# Designing an antibody against a DUF4258 domain-containing protein

The target, a DUF4258 domain-containing protein from the TACK group: MGIKEIDFTAHAKEKLKRLMGLGVTKEKVLEIIRNPEKIVYGRYGRRIAQGLLTGELVLRIVYEENEKILVITVYPCRRERYK

The starting antibody Fv: VH: QVQLQQPGAEVVKPGASVRLSCKASGYELTDFQHNWVKQRPGQGLEWIGNIFLDFKFRNHNEKFKSKATLTADTSSSTAYMQLSSLTSDDSAVYYCARLVVILMSESYWGQGTTLTVSS VL: DVQMTQSPASLSVSVGETVTITCRASENIRDSVAWYQQKQGKSPQLLVYAADKLAAGVPSRFSGSGSGTQYSLKINSLQSEDFGSYYCQHSWRSPSTFGSGTKLEIK

The site spans the target's largely helical stretch from Arg18 to Lys28, its strand and loop from Leu52 to Leu57, and its strand from Tyr75 to Arg78. Antibody residues are labelled heavy or light and numbered sequentially along each chain; unlabelled residues are the target's.

All structures and binding outcomes here come from computation, not experiment. Each design modifies the best so far, the incumbent, and is judged against it.

## Heavy phenylalanine 52 to tyrosine

The starting antibody has no reliable pose, so this CDR-H2 ring has no assignable partners. Adding a hydroxyl is predicted to weaken binding. The pose stays uncertain, leaving the loss unexplained.

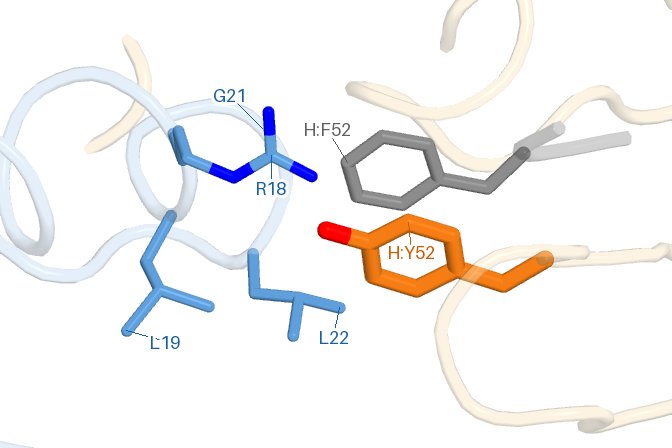
Heavy phenylalanine 52 (gray) to tyrosine (orange), with target Arg18, Leu19, Gly21 and Leu22 (blue). Dashes in these pictures mark polar contacts in a single prediction; the discussion ignores those that don't recur across predictions.

## Light serine 94 to arginine

This CDR-L3 serine likewise has no established contacts. The arginine design is a poorer predicted binder, again without a dependable structure to say why.

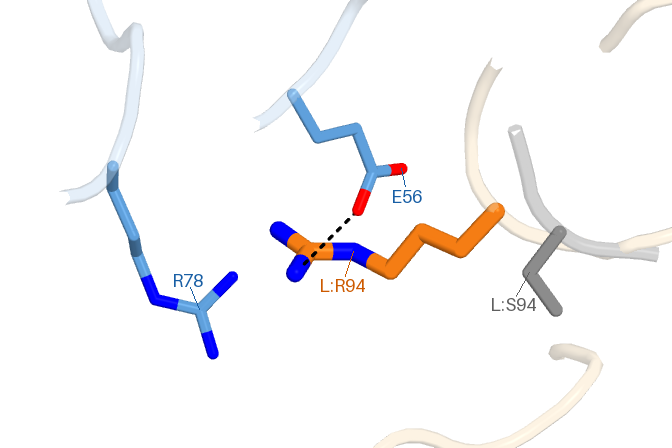
Light serine 94 to arginine, with target Glu56 and Arg78.

## Heavy aspartate 31 to tyrosine

What this CDR-H1 aspartate touches is also unknown. The mutation is predicted to strengthen binding, and the design becomes the incumbent. A credible pose emerges: heavy Tyr31 lies against Lys17 and Arg18, and its backbone hydrogen-bonds to that of Gly21. The ring probably offers those long side chains a surface that aspartate cannot.

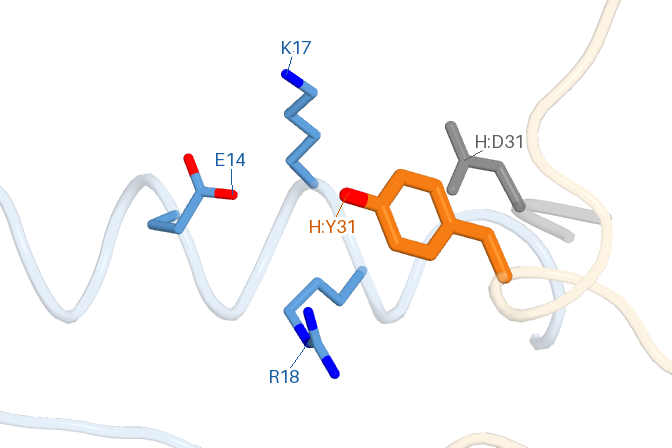
Heavy aspartate 31 to tyrosine, with target Glu14, Lys17 and Arg18.

## Heavy phenylalanine 32 to tyrosine

Heavy Phe32 rests on Met20 and Gly21. With tyrosine, predicted binding is essentially unchanged, and the incumbent stays. The ring keeps both partners, so the hydroxyl seems merely tolerated.

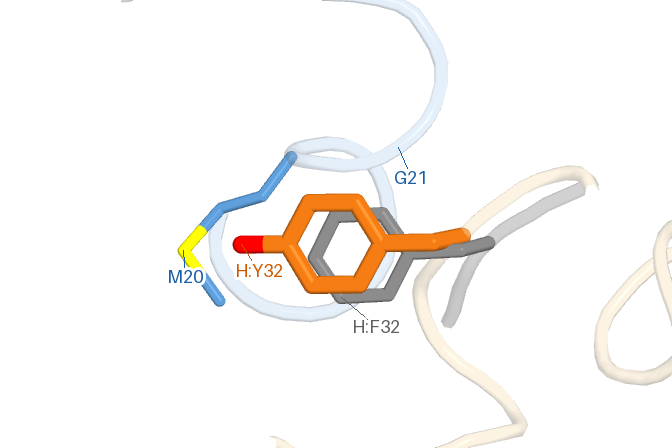
Heavy phenylalanine 32 to tyrosine, with target Met20 and Gly21.

## Heavy phenylalanine 57 to valine

Heavy Phe57, in CDR-H2, covers Leu57 and Pro76. Valine is predicted to weaken binding greatly. The pose becomes unreliable, perhaps because valine is too short to span this nonpolar patch.

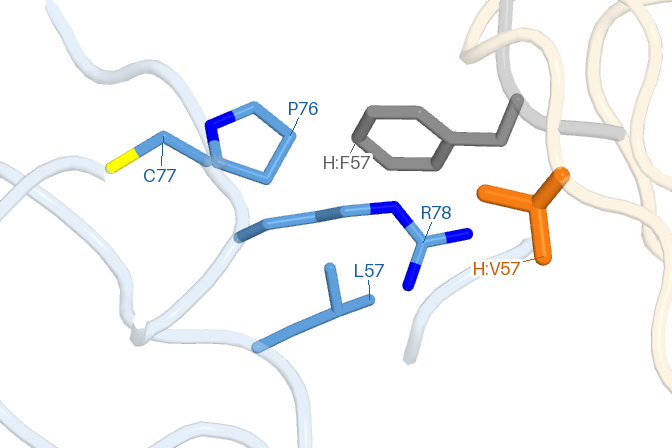
Heavy phenylalanine 57 to valine, with target Leu57, Pro76, Cys77 and Arg78.

## Heavy phenylalanine 32 to valine, phenylalanine 57 to glutamine and methionine 104 to histidine

The rings contact Met20 and Gly21, and Leu57 and Pro76, respectively; heavy Met104 lies along Gly21, Leu22 and Gly23. This is a much poorer predicted binder, with no trustworthy pose. Losing heavy Phe57 is again a suspect, though the mutations cannot be separated.

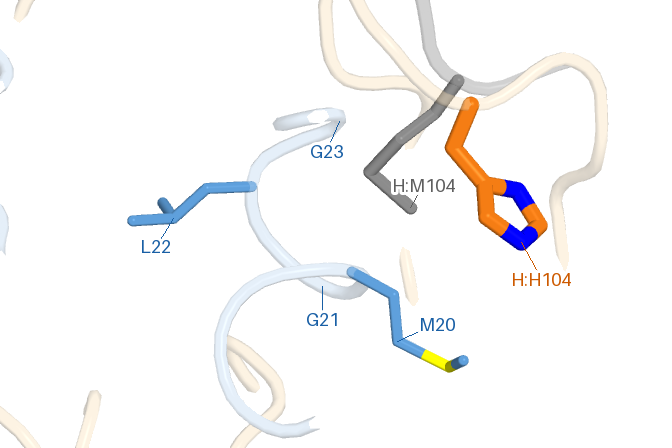
Heavy methionine 104 to histidine, laid onto the incumbent's pose, with target Met20, Gly21, Leu22 and Gly23.

## Heavy phenylalanine 32 to alanine and aspartate 54 to glycine, light serine 91 to isoleucine

Heavy Phe32 meets Met20 and Gly21, heavy Asp54 forms a salt bridge with Arg18, and light Ser91 grazes Thr54. Predicted binding holds about level, so the incumbent remains. Heavy Ala32 only brushes Gly21, and light Ile91 still grazes Thr54. New hydrogen bonds, from the heavy Gly54 backbone to Arg18 and from light Ser94 to Glu56, may offset the lost ring and charge.

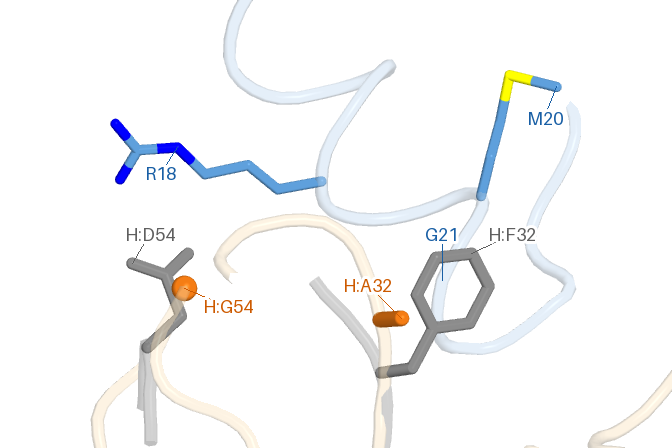
Heavy phenylalanine 32 to alanine and aspartate 54 to glycine, with target Arg18, Met20 and Gly21.

## Heavy phenylalanine 32 to histidine, aspartate 54 to serine and phenylalanine 55 to proline

Alongside the contacts of heavy Phe32 and Asp54 just described, heavy Phe55 touches Leu19 and Pro76. The trio is predicted to weaken binding sharply, and no clear pose survives. Since the other two positions have tolerated substitution, proline is a plausible culprit: it removes a ring and constrains the backbone.

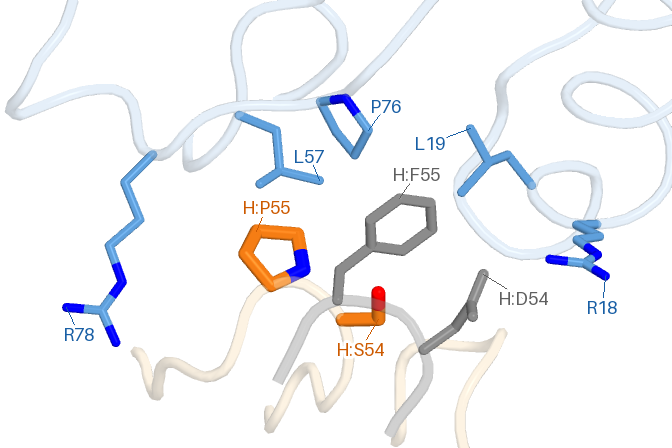
Heavy phenylalanine 55 to proline and aspartate 54 to serine, with target Arg18, Leu19, Leu57, Pro76 and Arg78.

## Heavy phenylalanine 32 to tyrosine and glutamine 33 to phenylalanine, light arginine 93 to phenylalanine

Heavy Phe32 sits on Met20 and Gly21, heavy Gln33 on Leu22, and light Arg93 on Gly55 and Glu56. The result is a far better predicted binder and the new incumbent.

Heavy Phe33 reaches both Leu22 and Leu57, heavy Tyr32 keeps Gly21, and light Phe93 retains the arginine's partners. Elsewhere, heavy Phe57 adds Cys77, the heavy Arg58 backbone hydrogen-bonds to Arg78, and light Trp92 adds Leu53. Replacing a polar amide with a ring between two leucines makes chemical sense, but the gain belongs to the combination.

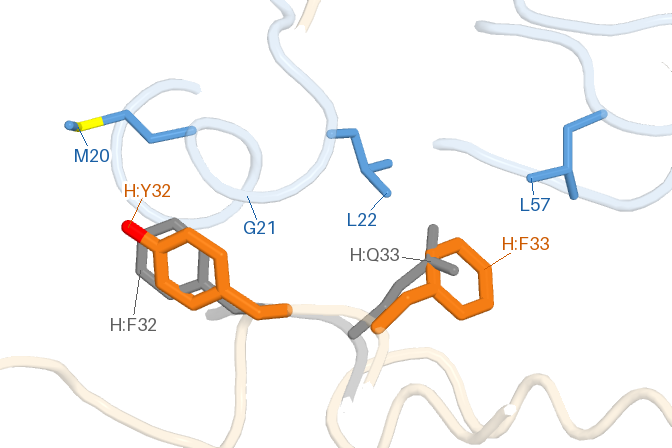
Heavy glutamine 33 to phenylalanine and phenylalanine 32 to tyrosine, with target Met20, Gly21, Leu22 and Leu57.

## Heavy phenylalanine 55 to isoleucine

Heavy Phe55 spans Leu19 and Pro76. Isoleucine is predicted to weaken binding. It keeps Pro76 but misses Leu19, and heavy Phe57 loses Pro76, suggesting that hydrophobicity needs the right shape here.

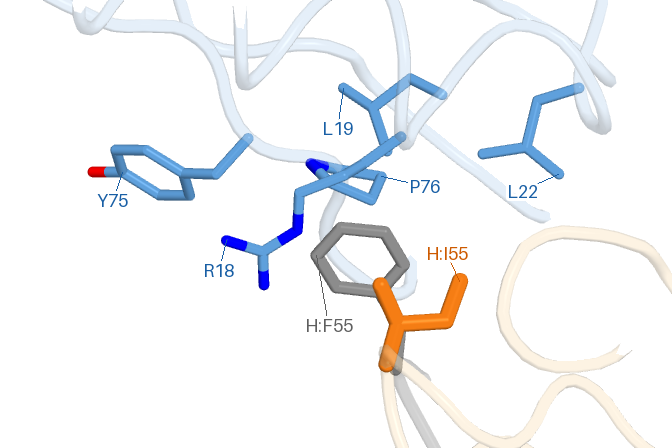
Heavy phenylalanine 55 to isoleucine, with target Arg18, Leu19, Leu22, Tyr75 and Pro76.

## Heavy phenylalanine 55 to aspartate

The same ring on Leu19 and Pro76 now gives way to an acid, yielding a poorer predicted binder. Aspartate also retains only Pro76. A short, charged group probably suits this nonpolar surface badly, even though heavy Phe52 picks up Leu19.

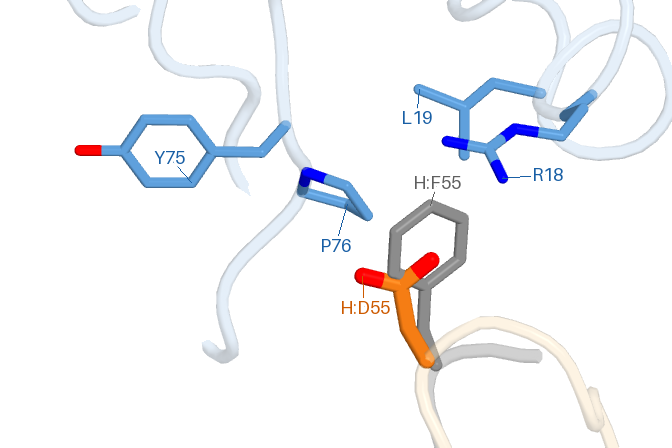
Heavy phenylalanine 55 to aspartate, with target Arg18, Leu19, Tyr75 and Pro76.

## Heavy phenylalanine 52 to tyrosine, aspartate 54 to serine and serine 105 to threonine

Heavy Phe52 contacts Leu22, heavy Asp54 pairs with Arg18, and heavy Ser105 has no lasting partner. Together the mutations are predicted to weaken binding. Heavy Tyr52 hydrogen-bonds to the Arg18 backbone, but heavy Ser54 scarcely reaches that residue, and heavy Thr105 stays unengaged. The lost salt bridge may contribute, as may heavy Phe57 leaving Cys77 and Arg78.

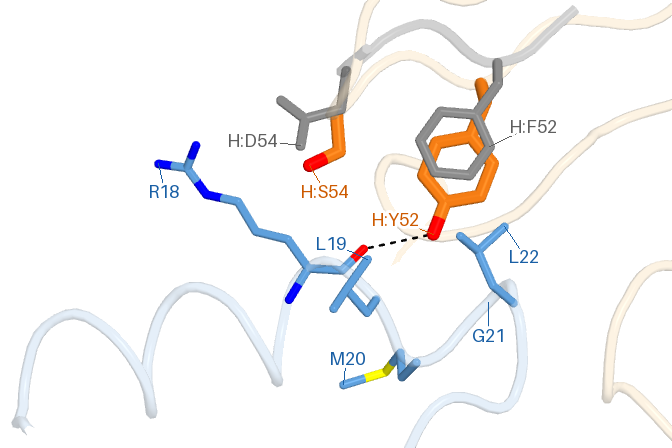
Heavy phenylalanine 52 to tyrosine and aspartate 54 to serine, with target Arg18, Leu19, Gly21 and Leu22.

## Heavy tyrosine 31 to glutamate and phenylalanine 55 to isoleucine, light phenylalanine 93 to leucine

These rings touch, in order, Arg18; Leu19 and Pro76; and Gly55 and Glu56. The design is a much poorer predicted binder. Heavy Glu31 and light Leu93 keep their partners, while heavy Ile55 again misses Leu19. Isoleucine alone cost less, so the other mutations probably add harm; the starting antibody also fared worse with an acid at heavy 31.

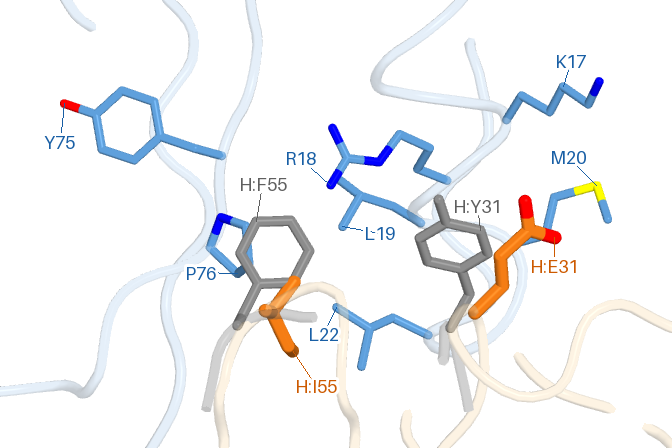
Heavy phenylalanine 55 to isoleucine and tyrosine 31 to glutamate, with target Lys17, Arg18, Leu19 and Pro76.

## Light phenylalanine 93 to arginine

Light Phe93 lies over Gly55 and Glu56. Restoring arginine leaves predicted binding about the same, and the incumbent stands. Arginine keeps Glu56, and light Ser94 gains a hydrogen bond there, while light Trp92 loses Leu52 and Leu53. Since heavy Tyr32 alone was also neutral, heavy Phe33 becomes the likeliest source of the earlier large gain.

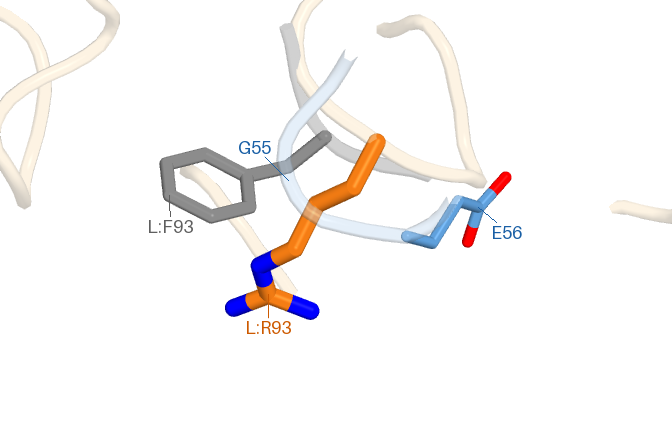
Light phenylalanine 93 to arginine, with target Gly55 and Glu56.

## Heavy phenylalanine 52 to tyrosine, aspartate 54 to serine and isoleucine 102 to proline

The original residues engage Leu22, Arg18 and Leu53, respectively. Predicted binding barely moves, and the mutations are not kept. Heavy Tyr52 hydrogen-bonds to the backbones of Arg18 and Gly21, heavy Ser54 rests against Arg18, and heavy Pro102 meets Thr54. The salt bridge thus looks replaceable, and its loss cannot fully explain the earlier decline with heavy Tyr52 and Ser54.

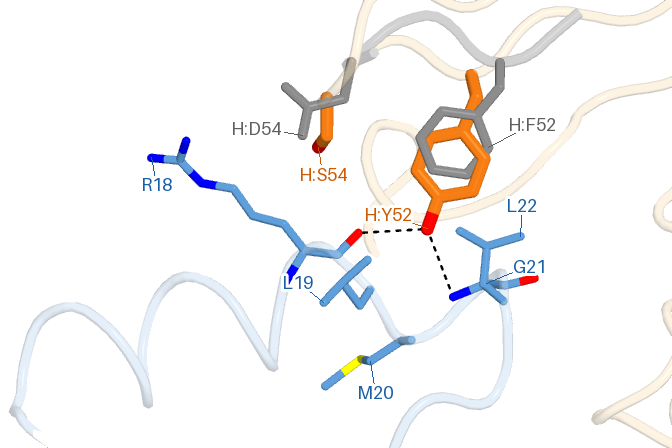
Heavy phenylalanine 52 to tyrosine and aspartate 54 to serine, with target Arg18, Leu19, Gly21 and Leu22.

## Heavy phenylalanine 55 to leucine

Heavy Phe55 again starts on Leu19 and Pro76. Leucine gives a comparable predicted binder, leaving the incumbent in place. It holds both partners and adds Leu22, although heavy Phe57 and Arg58 lose contacts. Branching farther from the backbone than isoleucine, it may better mimic the ring's reach.

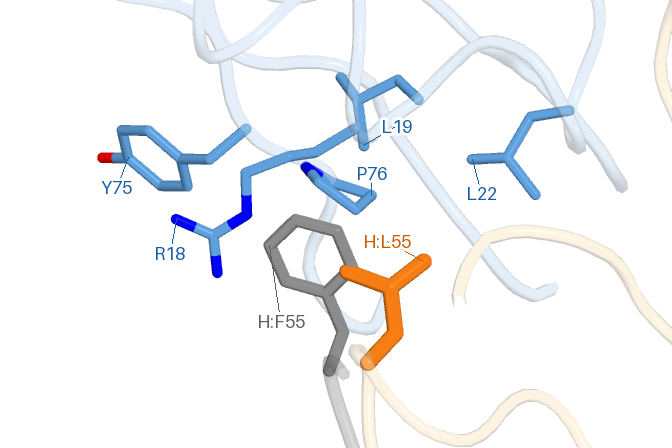
Heavy phenylalanine 55 to leucine, with target Arg18, Leu19, Leu22, Tyr75 and Pro76.

## Heavy phenylalanine 33 to leucine and asparagine 59 to arginine, light arginine 30 to threonine

Heavy Phe33 bridges Leu22 and Leu57, heavy Asn59 hydrogen-bonds to Arg78, and light Arg30 skims Leu52. These mutations are predicted to weaken binding severely. Heavy Leu33 misses Leu57, heavy Arg59 brings positive charge near Arg78, and light Thr30 makes no stable contact. Heavy Phe57 and Arg58 also release Arg78. Lost packing and repulsion are both plausible causes.

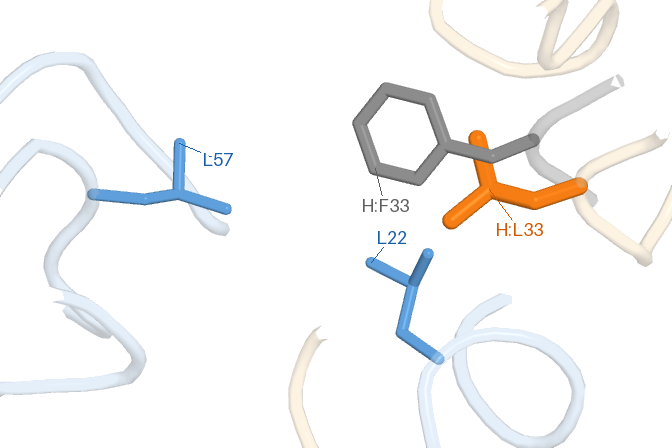
Heavy phenylalanine 33 to leucine, with target Leu22 and Leu57.

## The final design

The best design overall is: VH: QVQLQQPGAEVVKPGASVRLSCKASGYELTYYFHNWVKQRPGQGLEWIGNIFLDFKFRNHNEKFKSKATLTADTSSSTAYMQLSSLTSDDSAVYYCARLVVILMSESYWGQGTTLTVSS VL: DVQMTQSPASLSVSVGETVTITCRASENIRDSVAWYQQKQGKSPQLLVYAADKLAAGVPSRFSGSGSGTQYSLKINSLQSEDFGSYYCQHSWFSPSTFGSGTKLEIK

It carries heavy Tyr31, Tyr32 and Phe33 with light Phe93. It is a far better predicted binder than the start, with moderate confidence in the modelled interface.

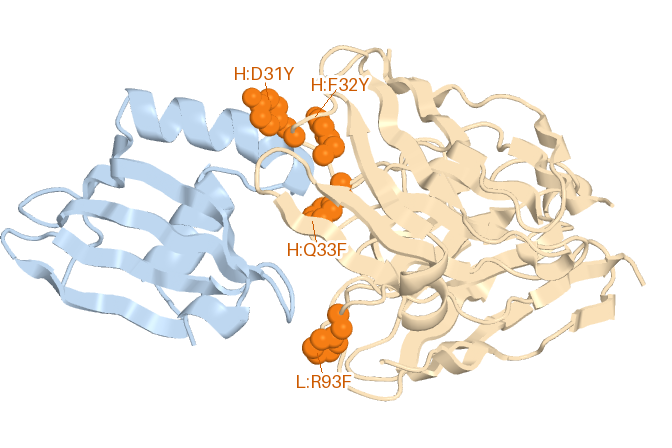
The final complex, with the target pale blue, the antibody pale orange and side chains differing from the start as orange spheres.

## What this target wants

The predictions favor large nonpolar side chains over Leu19, Leu22, Leu57 and Pro76: phenylalanine at heavy 33 and 57, and phenylalanine or leucine at heavy 55. They also favor tyrosine at heavy 31 against Arg18. Around this core, heavy Asn59 hydrogen-bonds to Arg78, hydrophobic heavy 101 to 104 covers Leu22 to Val24, Lys28 and Leu53, and light Trp92 lies along Leu52 to Gly55, though none was tested alone. Heavy 32, heavy 54 and light 93 look more permissive.

The predictions argue against acids at heavy 31 or 55, isoleucine at heavy 55 and shrinking heavy 57. More tentatively, they disfavor proline at heavy 55 and positive charge facing Arg78.